# Mutations in a minibinder against GlpE

The target is the thiosulfate sulfurtransferase GlpE from Azonexaceae.

Target sequence: MRQEIALRQAVQAPARLCPGWRRSCLIQALQLPVERMLPRESLSYQCISPASAAAMIRSDAAATVFDVRDLASYRQGHLDGAVHLQMERVAAWLGRLSRETPLIIYCYHGNASQVYAQMFCDFRFSRVYSVDGGYERLAAALAG

Starting binder sequence: MSEEERDEREMSRLLRMLAREYRDSPSLAELAEEAAEIEDPESLVAWARFIIHMARLYARGEL

Predicted structure:
Amino acid sequence: MRQEIALRQAVQAPARLCPGWRRSCLIQALQLPVERMLPRESLSYQCISPASAAAMIRSDAAATVFDVRDLASYRQGHLDGAVHLQMERVAAWLGRLSRETPLIIYCYHGNASQVYAQMFCDFRFSRVYSVDGGYERLAAALAG
Amino acid sequence: MSEEERDEREMSRLLRMLAREYRDSPSLAELAEEAAEIEDPESLVAWARFIIHMARLYARGEL
Repeated sequence: MRQEIALRQAVQAPARLCPGWRRSCLIQALQLPVERMLPRESLSYQCISPASAAAMIRSDAAATVFDVRDLASYRQGHLDGAVHLQMERVAAWLGRLSRETPLIIYCYHGNASQVYAQMFCDFRFSRVYSVDGGYERLAAALAG
Repeated sequence: MSEEERDEREMSRLLRMLAREYRDSPSLAELAEEAAEIEDPESLVAWARFIIHMARLYARGEL
């Protein structure tokens, strides 16, 4: 079966309250020793300030900037040149980008961006950054 | 069977359970189902970690 995740960008509107997560399944998932099972050569991402991220964006044309907020927020306003990224597209980007590409990842507040950042690091990306404070703080830093 | 092999099988089993629990969320369910079939251990663990934490964020309304 071929994975066509890259072709799906949006969650369907009728399913806004759909995840029937049982608390026990989530608890079991969180109990697995995934950290003990990490790849031997796994790299770490860096959490950076909005000012540092802004400086990198201005100075490094090779950087890829990912906005991992929902699509509606991205469409209402996003950093110039930022690429919308959601979980369905991660596999496509992992296969597409060179491992040396600087990745700057932002979300609303700096939480979800860390989950995406770790995923890229687990696949051996060496220059991965999560922006503390999210979109609003980063947009303000770029405007100043 | 090594401890690592046991953990890998348990990870695949858990991913299949998560896919069933999230079948009304096609994106997450598809990722979990595909990841459960991964044979490379490092890839399996990386995808499992990602999916588990994405599921936690989704359950908390933080996506």

All structures and effects on binding described here are computational predictions, not measurements.

## Step 1. A46K

Binder A46, in helix 3, packs against target D122 and F123. Predicted affinity after A46K stands far below that of the starting design, which is retained. The variant has no reliable pose. Although lysine could in principle pair with D122, its long, charged side chain probably does not fit the space a methyl group occupies.

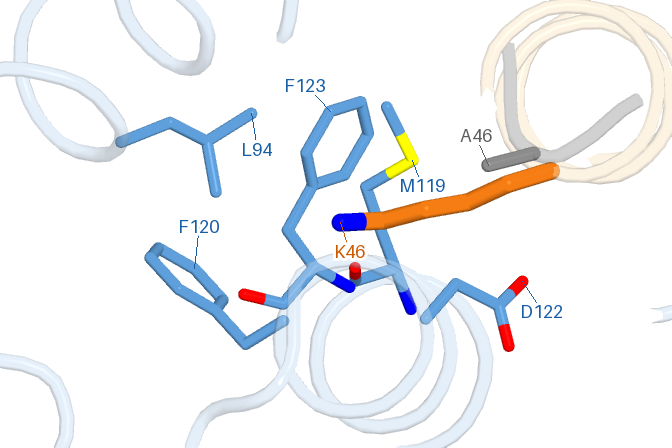
Overlay of A46K near target M119, D122 and F123, with the old side chain in gray, the new one in orange and target residues in blue. These views use one predicted model apiece and draw its polar contacts as dashes; the text follows the consensus of the predictions, so the two can differ.

## Step 2. Y58G

Binder Y58, in helix 3, has no consistent contact with the target. The Y58G variant is predicted to bind far more weakly than the starting design and is discarded. It cannot be placed confidently on the target. Lost contacts do not explain this, but glycine may destabilize the helix or remove packing within the binder.

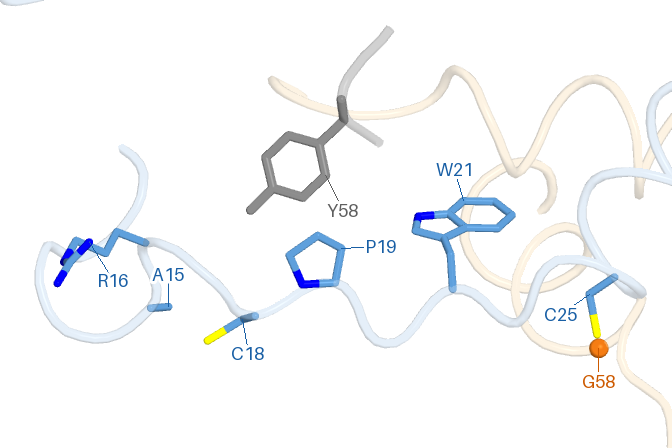
Overlay of Y58G near target R16, P19, W21 and C25.

## Step 3. E30Y

Binder E30, in helix 2, makes no lasting contact with the target. Under E30Y, computed affinity goes up, and this variant becomes the best design so far. The binder shifts on the target, yet Y30 makes no lasting contact either. The gain may therefore be indirect, and the contacts do not reveal its cause.

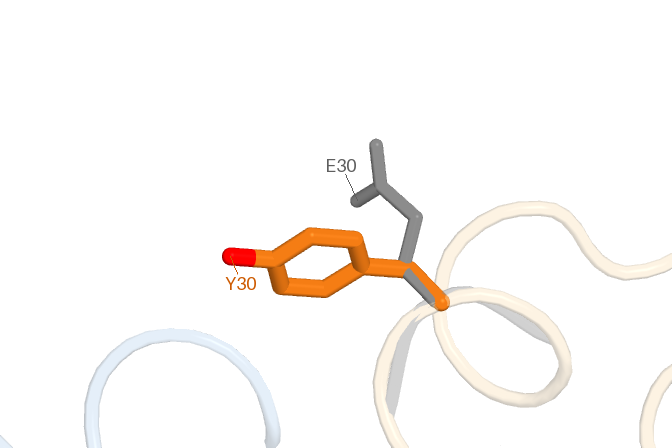
Overlay of E30Y, with no target residue close enough to be drawn.

## Step 4. A46K

A46K is now applied to the E30Y design, in which binder A46 still lies against target D122 and F123. The mutation leaves the predicted hold on the target far looser and is not kept. Again no dependable pose emerges, suggesting that the shift accompanying E30Y has made no room for lysine.

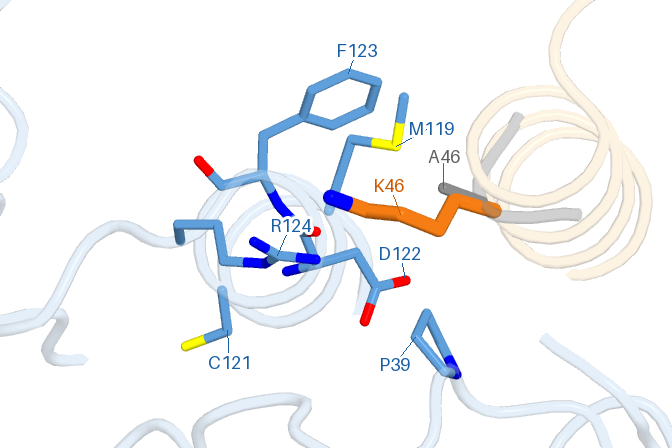
Overlay of A46K near target P39, D122, F123 and R124.

## Step 5. M11W

Binder M11, in helix 1, rests on target M37. Modelled affinity after M11W stands far below that of the best design so far, so methionine stays. The variant's placement is uncertain. Both side chains are hydrophobic, but the broad, rigid indole may be unable to follow a surface to which flexible methionine adapts.

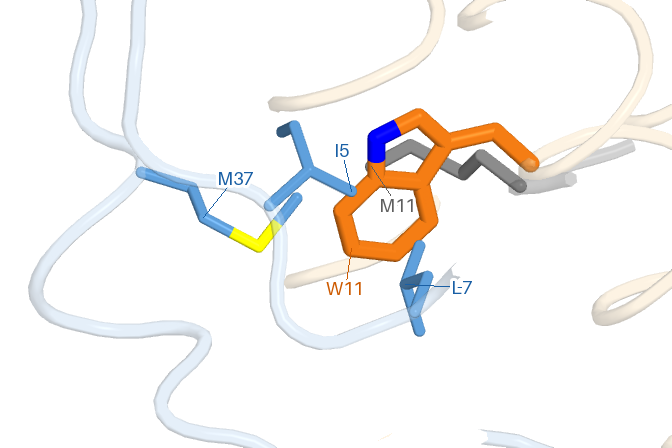
Overlay of M11W near target I5, L7 and M37.

## Step 6. D24E

Binder D24, in the loop between helices 1 and 2, forms a salt bridge with target R22. The D24E variant is expected to bind much more weakly than the best design so far and is set aside. The pose changes, and E24 has no stable target partner. Since the charge is preserved, the extra methylene probably misplaces the carboxylate or alters the loop.

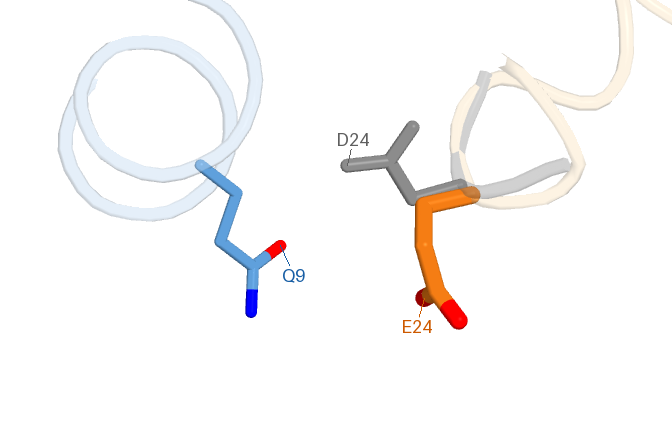
Overlay of D24E near target Q9.

## Step 7. A46L

A46L places leucine where the binder's alanine meets target D122 and F123. Under this mutation, predicted affinity goes down sharply, and alanine is retained. No reliable pose is obtained. Because uncharged leucine fares as poorly as lysine, size is the likeliest constraint at this position.

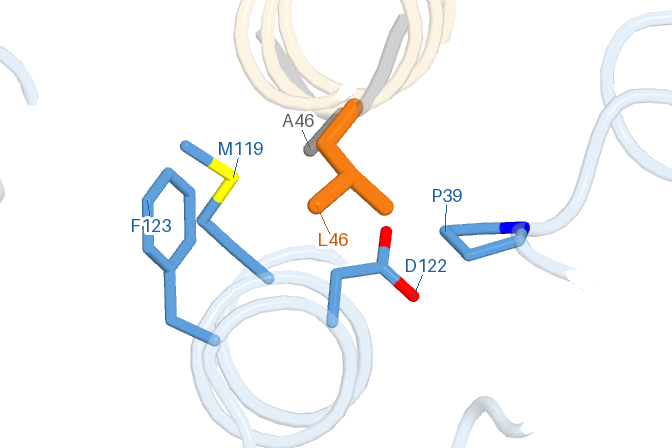
Overlay of A46L near target P39, M119, D122 and F123.

## Step 8. M54E

Binder M54, in helix 3, packs against target M87, V115 and Y116. M54E leaves the modelled hold far looser than that of the best design so far and is dropped. The variant has no well-defined position on the target. A carboxylate on this largely nonpolar patch would probably shed water without finding a compensating charge.

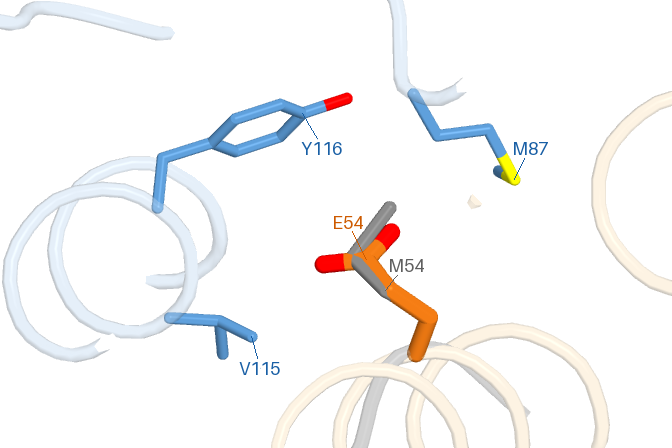
Overlay of M54E near target M87, V115 and Y116.

## Step 9. L14F

Binder L14, in helix 1, touches target L32. Computed affinity after L14F stands below that of the best design so far, so leucine remains. In a shifted pose, F14 keeps target L32 and also reaches C25, Q28 and A29. Wider contact brings no net benefit here, perhaps because accommodating the ring worsens the fit elsewhere.

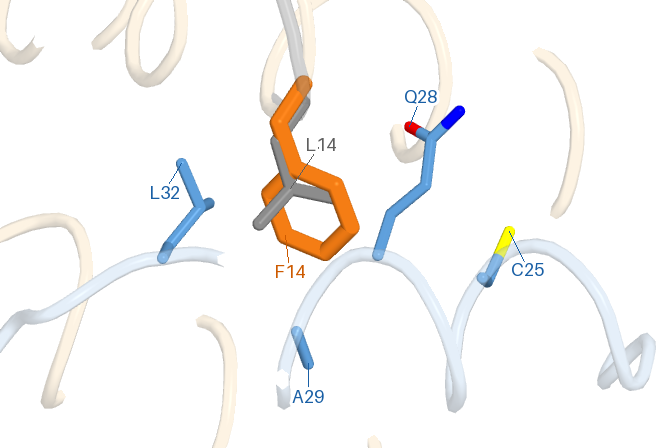
Overlay of L14F near target C25, Q28, A29 and L32.

## Step 10. D7N

Binder D7, in helix 1, pairs with target R36 in the starting design but has no consistent partner in the E30Y design. The D7N variant and the best design so far are predicted to bind about equally, and the mutation is not adopted. The pose shifts, and N7 touches target E4. With no salt bridge to lose in this background, removing the charge plausibly costs little.

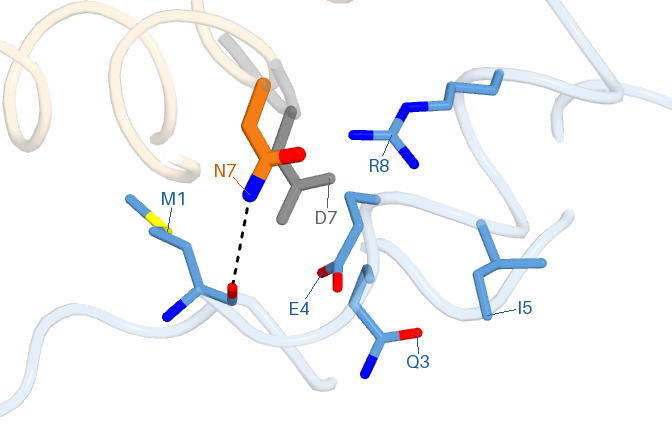
Close-up of D7N near target Q3, E4, I5 and R8.

## Step 11. W47D

Binder W47, in helix 3, lies against target V90, A91, M119 and F123. Under W47D, expected affinity falls steeply, so tryptophan is kept. The variant cannot be positioned with confidence. Aspartate probably leaves much of this hydrophobic surface uncovered while introducing an unpaired charge.

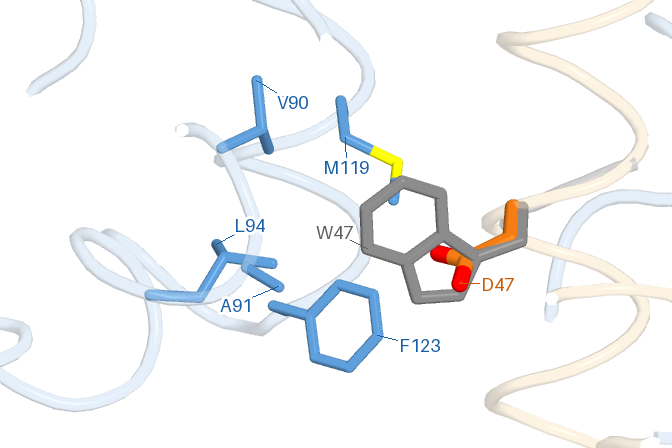
Overlay of W47D near target V90, A91, L94, M119 and F123.

## Step 12. E4D

Binder E4, in helix 1, has no persistent target contact. E4D leaves the predicted hold about as it was, and the best design so far is unchanged. The pose shifts, but D4 likewise finds no partner. Shortening an acidic side chain appears to matter little when it has no salt bridge to the target to maintain.

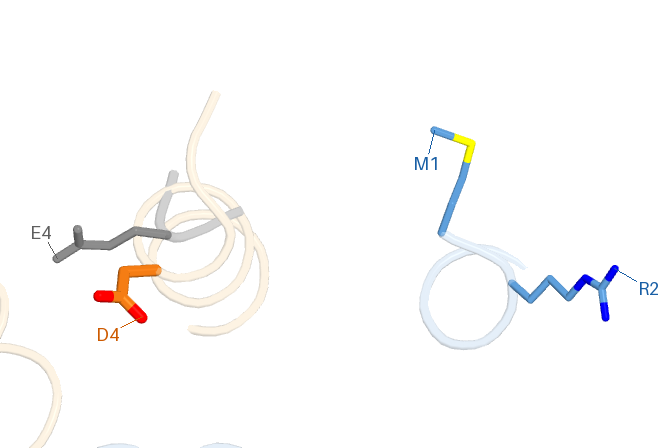
Close-up of E4D near target M1 and R2.

## Step 13. V45A

Binder V45, in helix 3, packs against target M37. Predicted affinity after V45A stands far above that of the best design so far, and E30Y+V45A is carried forward.

The binder repositions, with A45 touching both M37 and L38 of the target. In helix 1, binder M11 gains target L30 and P33, while binder L14 trades target L32 for L30. Removing the branched valine may let the binder settle more snugly around target L30, and alanine's higher helix propensity could also help.

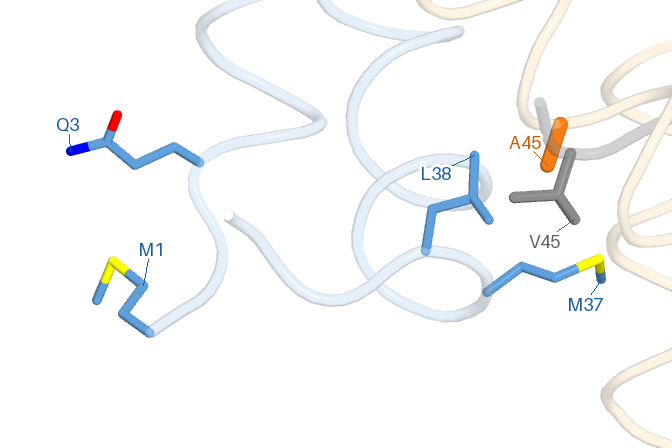
Close-up of V45A near target M1, Q3, M37 and L38.

## Step 14. S27R

Binder S27, in helix 2, packs against target M87 and E88 and hydrogen-bonds to E88. The S27R variant is computed to bind far more weakly than the best design so far and is not retained. It yields no trustworthy pose. Arginine complements the charge of E88, but is probably too long for a site suited to serine's short-range hydrogen bond.

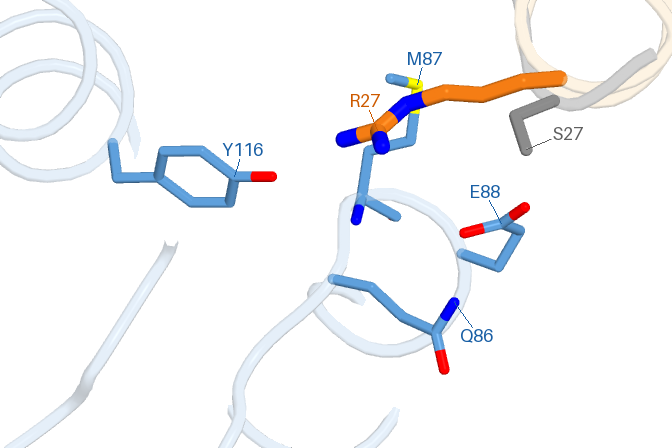
Overlay of S27R near target Q86, M87, E88 and Y116.

## Step 15. L28F

Binder L28, in helix 2, rests on target M87. Under L28F, modelled affinity goes down substantially, and leucine stays. F28 still touches target M87, but the pose changes and helix 1 loses contacts: binder D7 with target P33, binder M11 with target L30, and binder M17 with target L26. The larger ring may tilt the binder, preserving the local contact at the expense of distant ones.

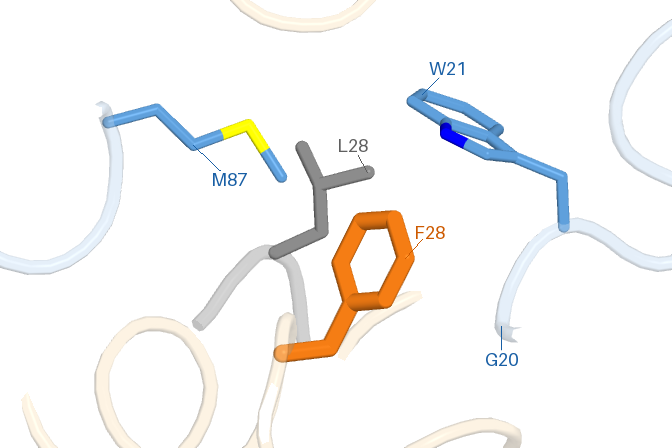
Overlay of L28F near target G20, W21 and M87.

## Step 16. A55L

Binder A55, in helix 3, only grazes target I27. A55L leaves the predicted hold far looser than that of the best design so far and is discarded. L55 reaches target W21 in a shifted pose, while binder M11, L14 and L15 all lose target L30. The added bulk probably displaces the hydrophobic packing around L30, a loss that the new contact does not offset.

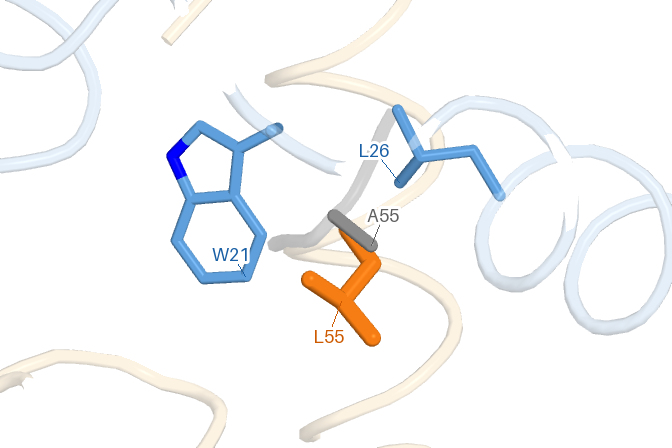
Overlay of A55L near target W21 and L26.

## Final design

The best design overall is E30Y+V45A. It is predicted to bind far better than the starting design, and its interface is modelled with confidence.

Final binder sequence: MSEEERDEREMSRLLRMLAREYRDSPSLAYLAEEAAEIEDPESLAAWARFIIHMARLYARGEL

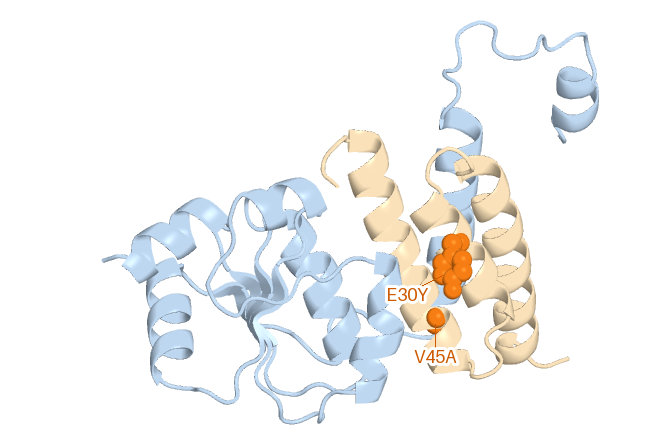
The final complex, with the target in pale blue, the binder in pale orange and the side chains changed by E30Y+V45A as orange spheres.

## What the predictions favor against GlpE

The predictions favor nonpolar coverage of two target regions. On the patch comprising target M87, V90, A91, V115, Y116, M119 and F123, the binder places aromatic W47 and F50 alongside L28, L31, M54 and L57. The acidic replacements tried here, at binder positions 47 and 54, are strongly disfavored. Along target L26, A29, L30, P33 and M37, the binder uses leucine and methionine at positions 11, 14, 15 and 17, with A48 and I52 also meeting target L30.

Small side chains are favored where the proteins appear to approach closely: alanine at binder positions 45, 46 and 55, and serine at 27 for its hydrogen bond to target E88. Added bulk is best avoided at these sites, as are aromatic rings at binder positions 11, 14 and 28, even when they offer new contacts.

Salt bridges complete the modelled interface. Binder E3 and D7 pair with target R36, binder E21 with target R22, binder D24 with target R23, binder E42 with target R124, and binder R49 with target D122. Most are not tested individually, but aspartate is strongly preferred to glutamate at binder position 24. The predictions also favor tyrosine over glutamate at binder position 30 and over glycine at 58, although direct target contacts explain neither preference.